# Fitting a minibinder to ADP-ribose pyrophosphatase

The starting design is a 70-residue minibinder that rests its first helix and the following loop against ADP-ribose pyrophosphatase. Its third strand touches neighbouring target loops, while its fourth pairs, backbone to backbone, with a strand near the target's C-terminus.

Target: MKYCSECGNKVSYYTPEGDNRPRHNCHFCQIIHYSNPNIVAGCLPVYQKNKILLCKRAIEPRRGYWTLPAGYMENNESVEAAALRETREEANAEVNIISLYTLTSIVHASQVQMLFLAELPTPEFSSGIESLDVQLFSFEDIPWNQLAFQTIKNALTFYIEDYKAGKFPLHNVVLKAPPKQLIKP

Starting design: SMKNMTEKEVVKELESVIAQYFGFLDIEIDYTAFKKEDGSWKVYAIVTDKNGKVYKYVLDENGLKFVEIQ

Folding the sequences together gives this model.
């Protein structure tokens, strides 16, 4: 944030008195702008338990790579509602949520990702505007080298392992940050 | 290893390595790539998310690192 959303003046980034971390402060209107992590919500849709619905990204970055249907949670919806909405938008698919399946903290990116295990009851789907393609994949056909993000790779790996084990627990994980390097300007 | 890659290949590698540390991405990536005499690369990247938050990275043969400017 470079400019105050209330008045348009430049903000300063410092720790206000009585606070424990830096915030964007507007000295003109004396507003402190808080920044919190984003919630990403989506589904791991499965057909007949052994086929996974993936969406091929139409947008950069990672255009042409496969992902699960997911996006940012909006105000005035539950996280399950956000997951269903994103699945409808990206894949034109109606799914039944089974359970929260992965909860991933991405501290260095200020994100929490929630993926719900969901049943696709019929093989009815098509590309939404942000998807080049939408397909069902058997486990052996998953395009591992063409998956968009590590969180997708993790979720699919968990599902295959859990399918073999016959149980689907919640996977609560933290994605590793890159190492820090100091440089001089 | 990025040794003897073209710049286009290096940009794809940058994107791939950033994807290892991020989940869902709605970001812009701006970069400056320097080819060393031995054929290896050093890439400085600025990633901007949908909220305007900026992340600075360097990618070299030792992997991706989060950068803090002193």
């Amino acid at each position: 944030m470079k400019y105050c959303s209330e008045c348009g003046n430049k903000v300063s980034y410092y720790t206000p008195e009585g606070d424990n971390r830096p915030r964007h402060n507007c000295h003109f209107c004396q507003i402190i702008h808080y920044s919190n992590p984003n919630i990403v919500a989506g589904c791991l849709p499965v057909y007949q338990k052994n086929k996974i619905l993936l969406c091929k990204r139409a947008i950069e970055p990672r255009r042409g790579y496969w992902t699960l249907p997911a996006g940012y949670m909006e105000n005035n919806e539950s996280v399950e509602a956000a997951a269903l909405r994103e699945t409808r938008e990206e894949a034109n698919a109606e799914v039944n949520i089974i359970s929260l399946y992965t909860l991933t903290s991405i501290v260095h990116a200020s994100q929490v990702q929630m993926l719900f295990l969901a049943e696709l009851p019929t093989p009815e789907f098509s590309s939404g505007i942000e998807s080049l393609d939408v397909q069902l994949f058997s486990f052996e056909d998953i395009p591992w080298n063409q998956l968009a993000f590590q969180t997708i790779k993790n979720a699919l790996t968990f599902y295959i392992e859990d399918y073999k084990a016959g149980k689907f627990p919640l996977h609560n994980v933290v994605l590793k940050a890159p190492p820090k390097q100091l440089i001089k300007p | 290893s990025m040794k003897n890659m073209t710049e286009k290949e290096v940009v794809k590698e940058l994107e791939s390595v950033i994807a290892q540390y991020f989940g869902f991405l709605d970001i812009e990536i701006d970069y400056t790539a320097f080819k060393k005499e031995d054929g290896s690369w050093k890439v400085y990247a600025i990633v901007t998310d949908k909220n305007g938050k900026v992340y600075k990275y360097v990618l070299d043969e030792n992997g991706l690192k989060f950068v803090e400017i002193q």

Every structure and binding outcome here comes from computational prediction rather than measurement. Each mutant is compared with the parent sequence, meaning the best design so far, and swaps always refer to binder residues.

## The binder's loop and third strand

Problem: Binder Leu25, in the loop after the helix, only grazes target Arg57, Pro61 and Phe149. Is predicted binding gained or reduced with Leu25Asp?

Solution: Greatly reduced, so the parent sequence stays. The mutant cannot be placed reliably on the target. A carboxylate may be costly to bury beside proline and phenylalanine rings.

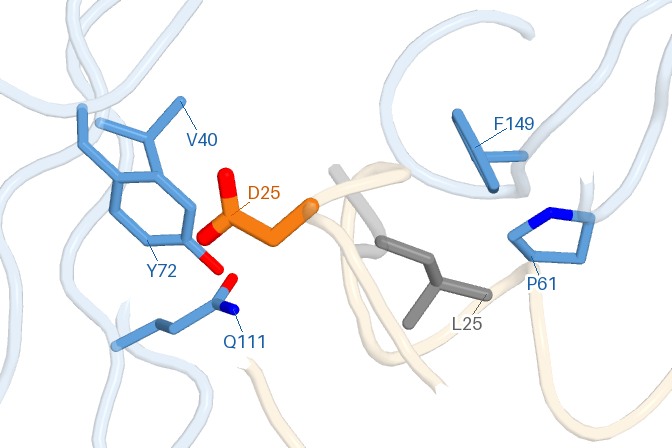
Leu25Asp near target Pro61, Tyr72 and Phe149, with the old side chain gray, the new one orange and target residues blue. These views use one predicted model apiece and draw its polar contacts as dashes; a bond that most other predictions lack is treated as absent in the text.

Problem: Binder Tyr55, on the third strand, lies against target Ala109 and hydrogen-bonds to its backbone. If the binder carried Tyr55Phe, plus Leu25Ala at that lightly touching loop position, would its predicted binding get stronger?

Solution: No, it would weaken, and neither swap is kept. No dependable bound arrangement emerges. The pair removes both a hydroxyl and hydrophobic bulk, and their effects cannot be separated here.

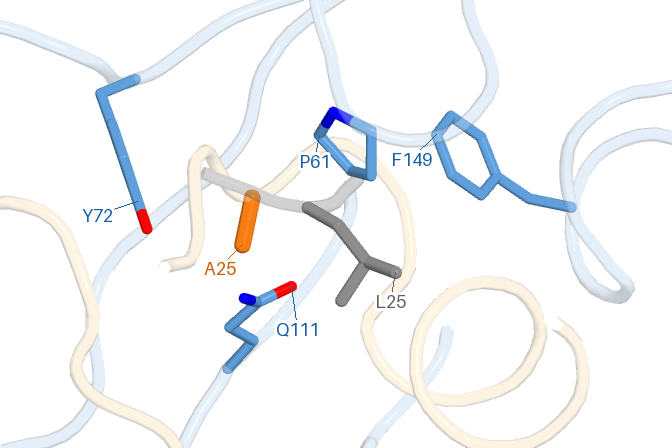
Leu25Ala beside target Pro61, Tyr72, Gln111 and Phe149.

Problem: Binder Lys53, also on the third strand, hydrogen-bonds to target Ser110. Comment on whether Lys53Thr favours or disfavours binding.

Solution: It is predicted to disfavour binding, so lysine stays. The mutant's placement is uncertain, but threonine may be too short to reach polar partners across the interface.

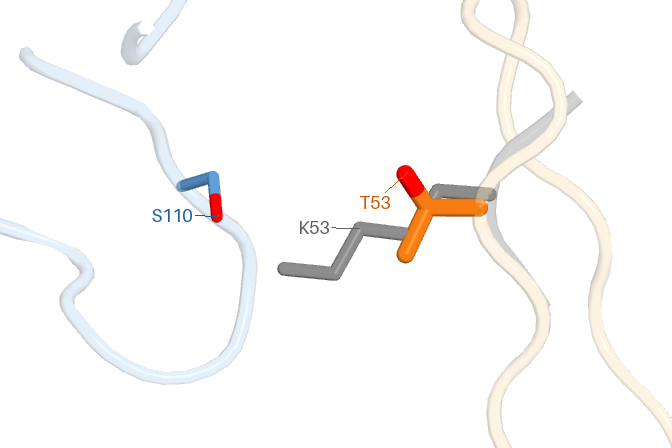
Lys53Thr beside target Ser110.

Problem: Binder Phe22, in the loop, touches target Ala109, the residue whose backbone binder Tyr55 bonds to. Is predicted binding gained or reduced with Phe22Tyr and Tyr55Phe together?

Solution: Gained, and both enter the parent sequence. Tyr22 keeps its contact and adds a backbone hydrogen bond with target Gln150. Phe55 loses its hydrogen bond but lies against target His108 as well as Ala109, while binder Lys53 now touches target Ser110 without bonding. The two rings may seat the loop better, though neither earns the credit alone.

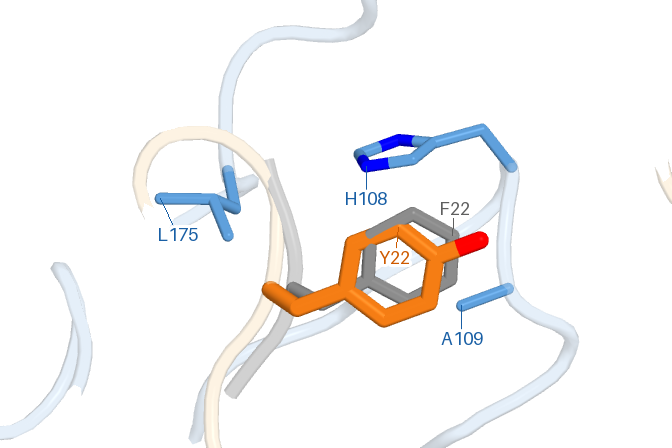
Phe22Tyr with target His108, Ala109 and Leu175.

## The fourth strand

Problem: Binder Leu64, on the fourth strand, rests on target Pro178. If the binder carried Leu64Arg, would its predicted binding get stronger?

Solution: No, it would weaken sharply, so leucine stays. No trustworthy complex is predicted. A long, charged side chain is probably a poor cover for proline's nonpolar ring.

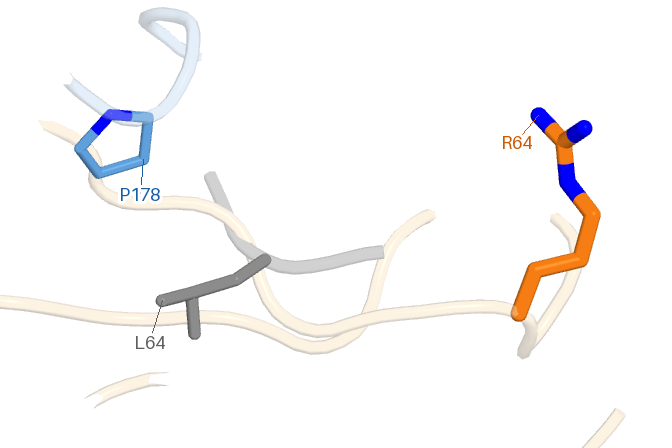
Leu64Arg beside target Pro178.

Problem: Further along, binder Phe66 touches target Lys180 and makes backbone hydrogen bonds with target Pro179 and Gln181. Comment on whether Phe66Leu favours or disfavours binding.

Solution: It favours binding in the prediction and is carried forward. Leu66 keeps the backbone bonds but gives up the Lys180 contact. Binder Ile69 now meets target Pro185, and binder Gln70 regains a backbone bond with target Ile183, lost with the previously accepted swaps. The smaller side chain may let the strand's end settle more closely.

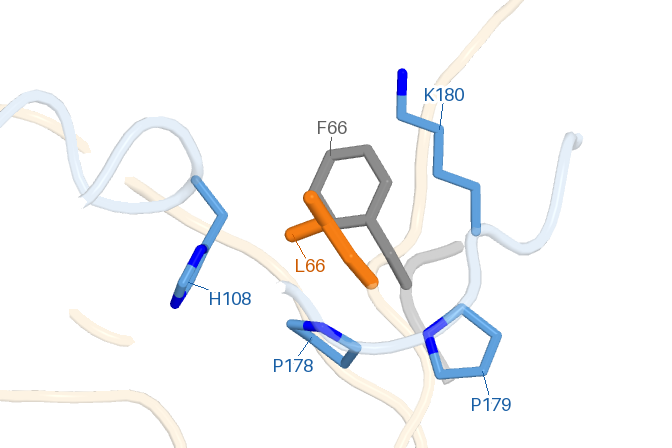
Phe66Leu among target His108, Pro178, Pro179 and Lys180.

## Around the helix and loop

Problem: Binder Gln20, in the helix, brushes target Gln150, and binder Asn51, in the loop before the third strand, hydrogen-bonds to target Asn38. Is predicted binding gained or reduced with Gln20Asp and Asn51Asp?

Solution: Gained, and both are adopted. Asp20 forms a salt bridge with target Lys153, and Asp51 keeps the Asn38 bond. Binder Glu15 gains a salt bridge with target Arg62, and binder Lys50 replaces binder Asp49 as a partner of Asn38. Better charge pairing is a plausible reason, but neither swap is tested alone.

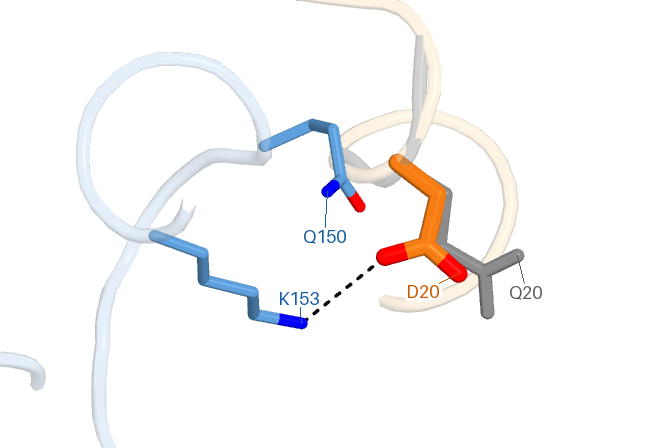
Gln20Asp with target Gln150 and Lys153.

Problem: Binder Tyr22 contacts target Ala109 and Gln150. Binder Leu25 now sits against target Pro61 and Phe149, its backbone bonding to target Arg57. With Tyr22Trp and Leu25Val in the loop, would predicted binding get stronger?

Solution: No, it would become much weaker, and both are dropped. Trp22 still touches Ala109 but loses the Gln150 backbone bond, while Val25 shifts to target Tyr72. Binder Glu15 also loses its hold on target Arg62. A larger ring and a shorter, branched side chain may together displace the loop and helix.

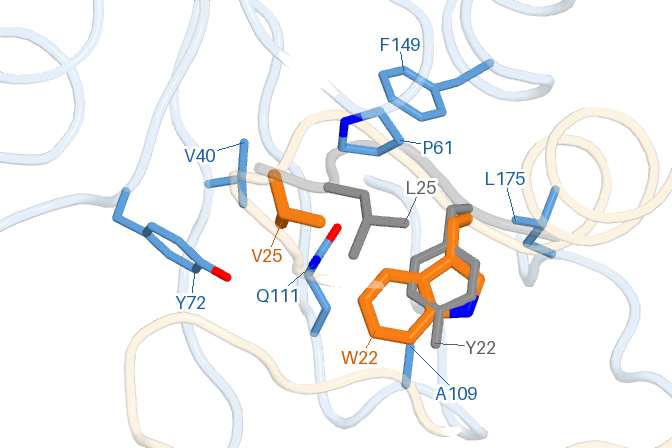
Tyr22Trp and Leu25Val among target Pro61, Tyr72, Ala109 and Phe149.

## The patch at target Pro178

Problem: Binder Tyr21, in the helix, bonds through its backbone to target His108 and lies against that residue and target Lys176, Ala177 and Pro178. Binder Tyr57, on the third strand, also touches Pro178. Comment on whether Tyr21Ser with Tyr57Leu favours or disfavours binding.

Solution: The pair strongly disfavours predicted binding, so both tyrosines stay. The mutant finds no convincing position. Removing both rings probably strips away much of the packing around the proline.

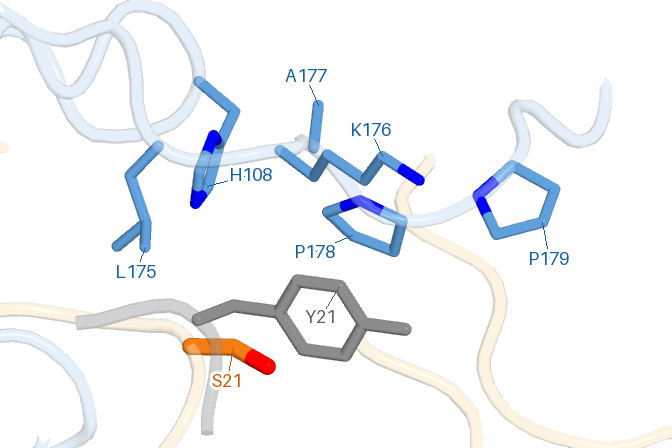
Tyr21Ser with target His108 and the stretch from Leu175 to Pro179.

Problem: Binder Leu64 meets the same proline from the fourth strand. Is predicted binding gained or reduced with Leu64Ile?

Solution: Greatly reduced, and the swap is discarded. There are no reliable contacts to explain it. Since arginine and isoleucine both fare badly, the position seems to need leucine's shape as well as its hydrophobicity.

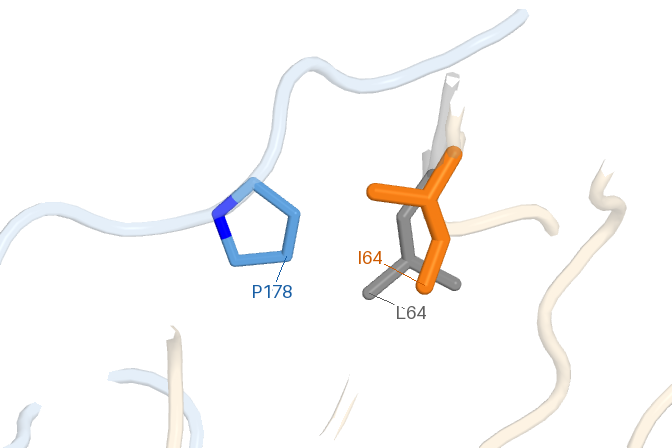
Leu64Ile beside target Pro178.

## Across the loop and strands

Problem: In the loop, binder Gly23 bonds through its backbone to target Gln113, and binder Glu28 touches target Glu60. If the binder carried Gly23Ala and Glu28Asp, would its predicted binding get stronger?

Solution: No, it would weaken greatly, leaving the parent sequence unchanged. Ala23 touches target Thr151 and binder Phe24 gains packing, but Asp28 has no lasting partner. Binder Ala19 and Tyr22 both lose their backbone bonds with target Gln150. Even a methyl group may crowd this loop, though the shortened acid could also contribute.

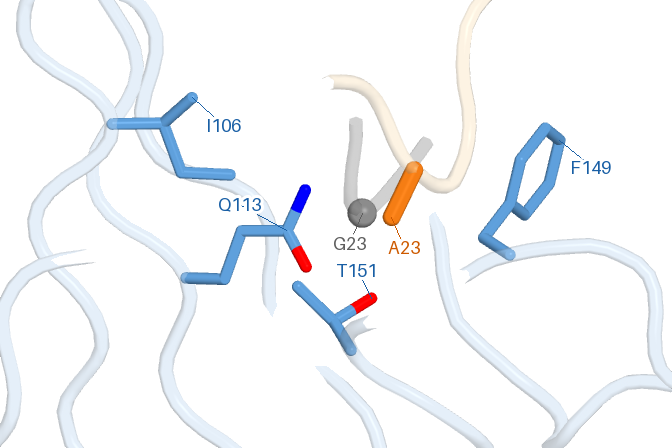
Gly23Ala among target Ile106, Gln113, Phe149 and Thr151.

Problem: Binder Asp20, in the helix, pairs with target Lys153. Binder Glu68, on the fourth strand, forms a salt bridge with target Lys180, touches target Leu182, and shares backbone bonds with target Gln181 and Ile183. Comment on whether Asp20Gln with Glu68Ile favours or disfavours binding.

Solution: The pair favours predicted binding and is kept, although both salt bridges disappear. Gln20 only skims target Gln150 and Leu175. Ile68 retains the backbone bonds and the packing against Lys180 and Leu182. Isoleucine's preference for strands may steady the pairing, and the Lys153 bridge appears dispensable in this combination.

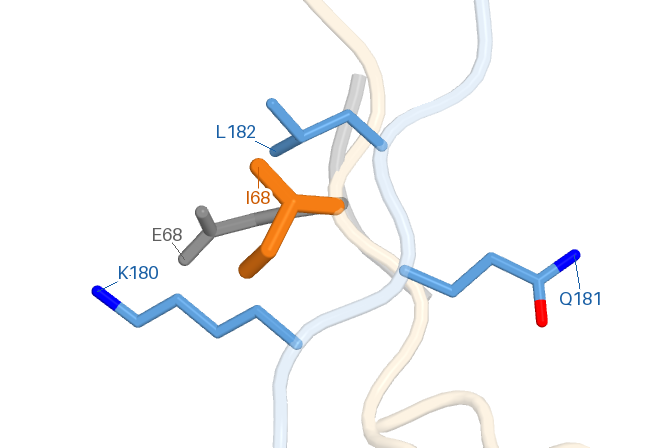
Glu68Ile with target Lys180, Gln181 and Leu182.

Problem: On the strands, binder Lys53 now bonds to the backbone of target Asn36, and binder Leu66 pairs with target Pro179 and Gln181. Is predicted binding gained or reduced with Lys53Arg and Leu66Phe?

Solution: Sharply reduced, so neither is kept. Those bonds persist, Arg53 adds contacts with target Ser35 and Ser110, and Phe66 reaches target Pro178, while binder Glu28 leaves target Glu60. The contacts do not explain so large a loss, though its direction agrees with the earlier preference for Leu66.

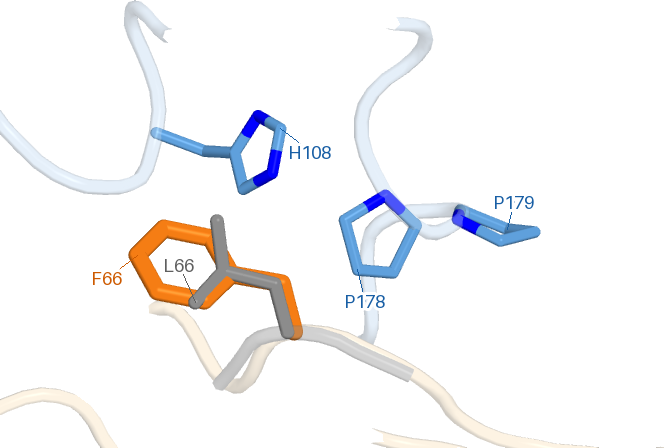
Leu66Phe near target His108, Pro178 and Pro179.

Problem: Binder Gly23 and Lys53 hydrogen-bond to target Gln113 and Asn36, respectively. If the binder carried Gly23His and Lys53Arg, would its predicted binding get stronger?

Solution: No, it would be far weaker, and the parent sequence stands. His23 bonds to target Gln113 and Thr151 and presses against target Phe149 and Ile152, while Arg53 switches to target Ser110. Binder Phe24 moves onto target Pro61 and Arg62, which binder Glu15 leaves. Histidine may gain its contacts by rearranging the loop, although arginine could share the blame.

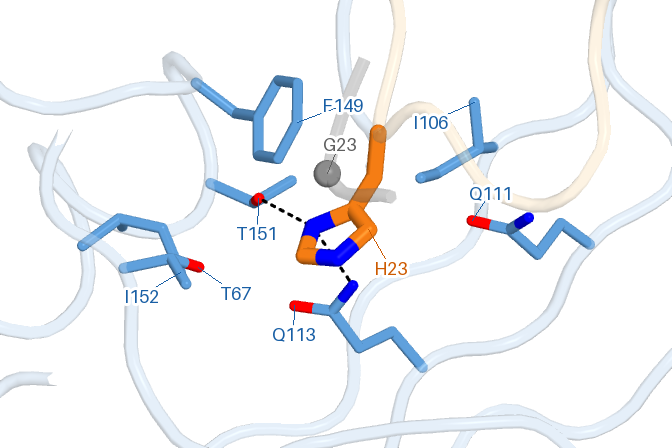
Gly23His among target Gln113, Phe149, Thr151 and Ile152.

Problem: Binder Glu15, in the helix, touches target Pro61 and Arg62 and bonds to the latter's backbone, but sits near the like charge of target Glu60. Binder Tyr22 still contacts target Ala109 and Gln150. Comment on whether Glu15Lys with Tyr22Phe favours or disfavours binding.

Solution: It strongly disfavours predicted binding, and both are rejected. The mutant's placement is unresolved. Lysine might trade repulsion from Glu60 for repulsion from Arg62, and losing the tyrosine hydroxyl may matter too.

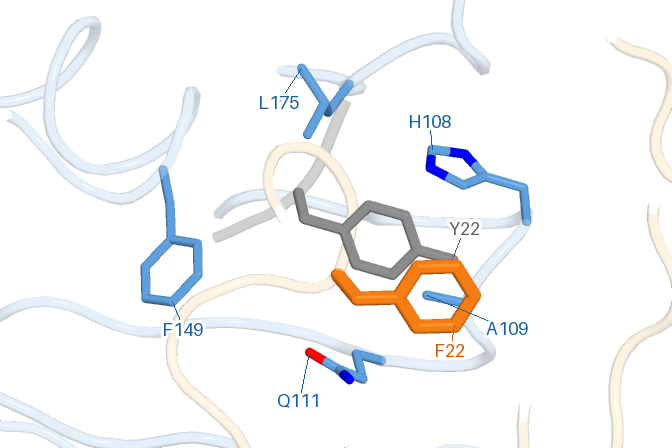
Tyr22Phe with target His108, Ala109, Phe149 and Leu175.

## The whole interface

The best design carries Phe22Tyr, Asn51Asp, Tyr55Phe, Phe66Leu and Glu68Ile. It is predicted to bind far better than the start, with a confidently modelled interface.

Final design: SMKNMTEKEVVKELESVIAQYYGFLDIEIDYTAFKKEDGSWKVYAIVTDKDGKVFKYVLDENGLKLVIIQ

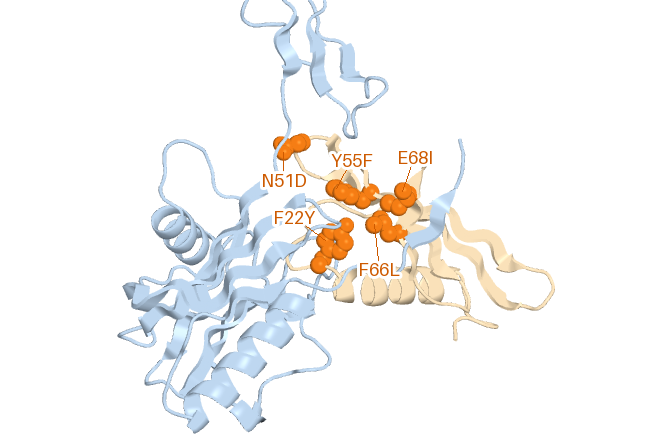
The final complex, with the target pale blue, the binder pale orange and side chains that differ from the start as orange spheres.

The predictions favour a fourth strand that pairs with the target backbone from Pro179 to Ile183, carrying aliphatic Leu66 and Ile68. Around target His108, Ala109 and Pro178, they favour binder Leu64 and the aromatic rings of Tyr21, Tyr22, Phe55 and Tyr57. The binder loop fares best with tiny Gly23 and with Leu25 against target Pro61 and Phe149. The favoured polar contacts join binder Glu15, Asp51 and Lys53 to target Arg62, Asn38 and Asn36, respectively.

Single swaps argue against aspartate at binder position 25, threonine at 53, arginine or isoleucine at 64, and phenylalanine at 66. Paired swaps suggest, less firmly, avoiding a side chain at 23, tryptophan at 22, lysine at 15, arginine at 53, or loss of the rings at 21 and 57. Overall, the predictions favour preserving backbone pairing and the loop's fit over simply adding contacts.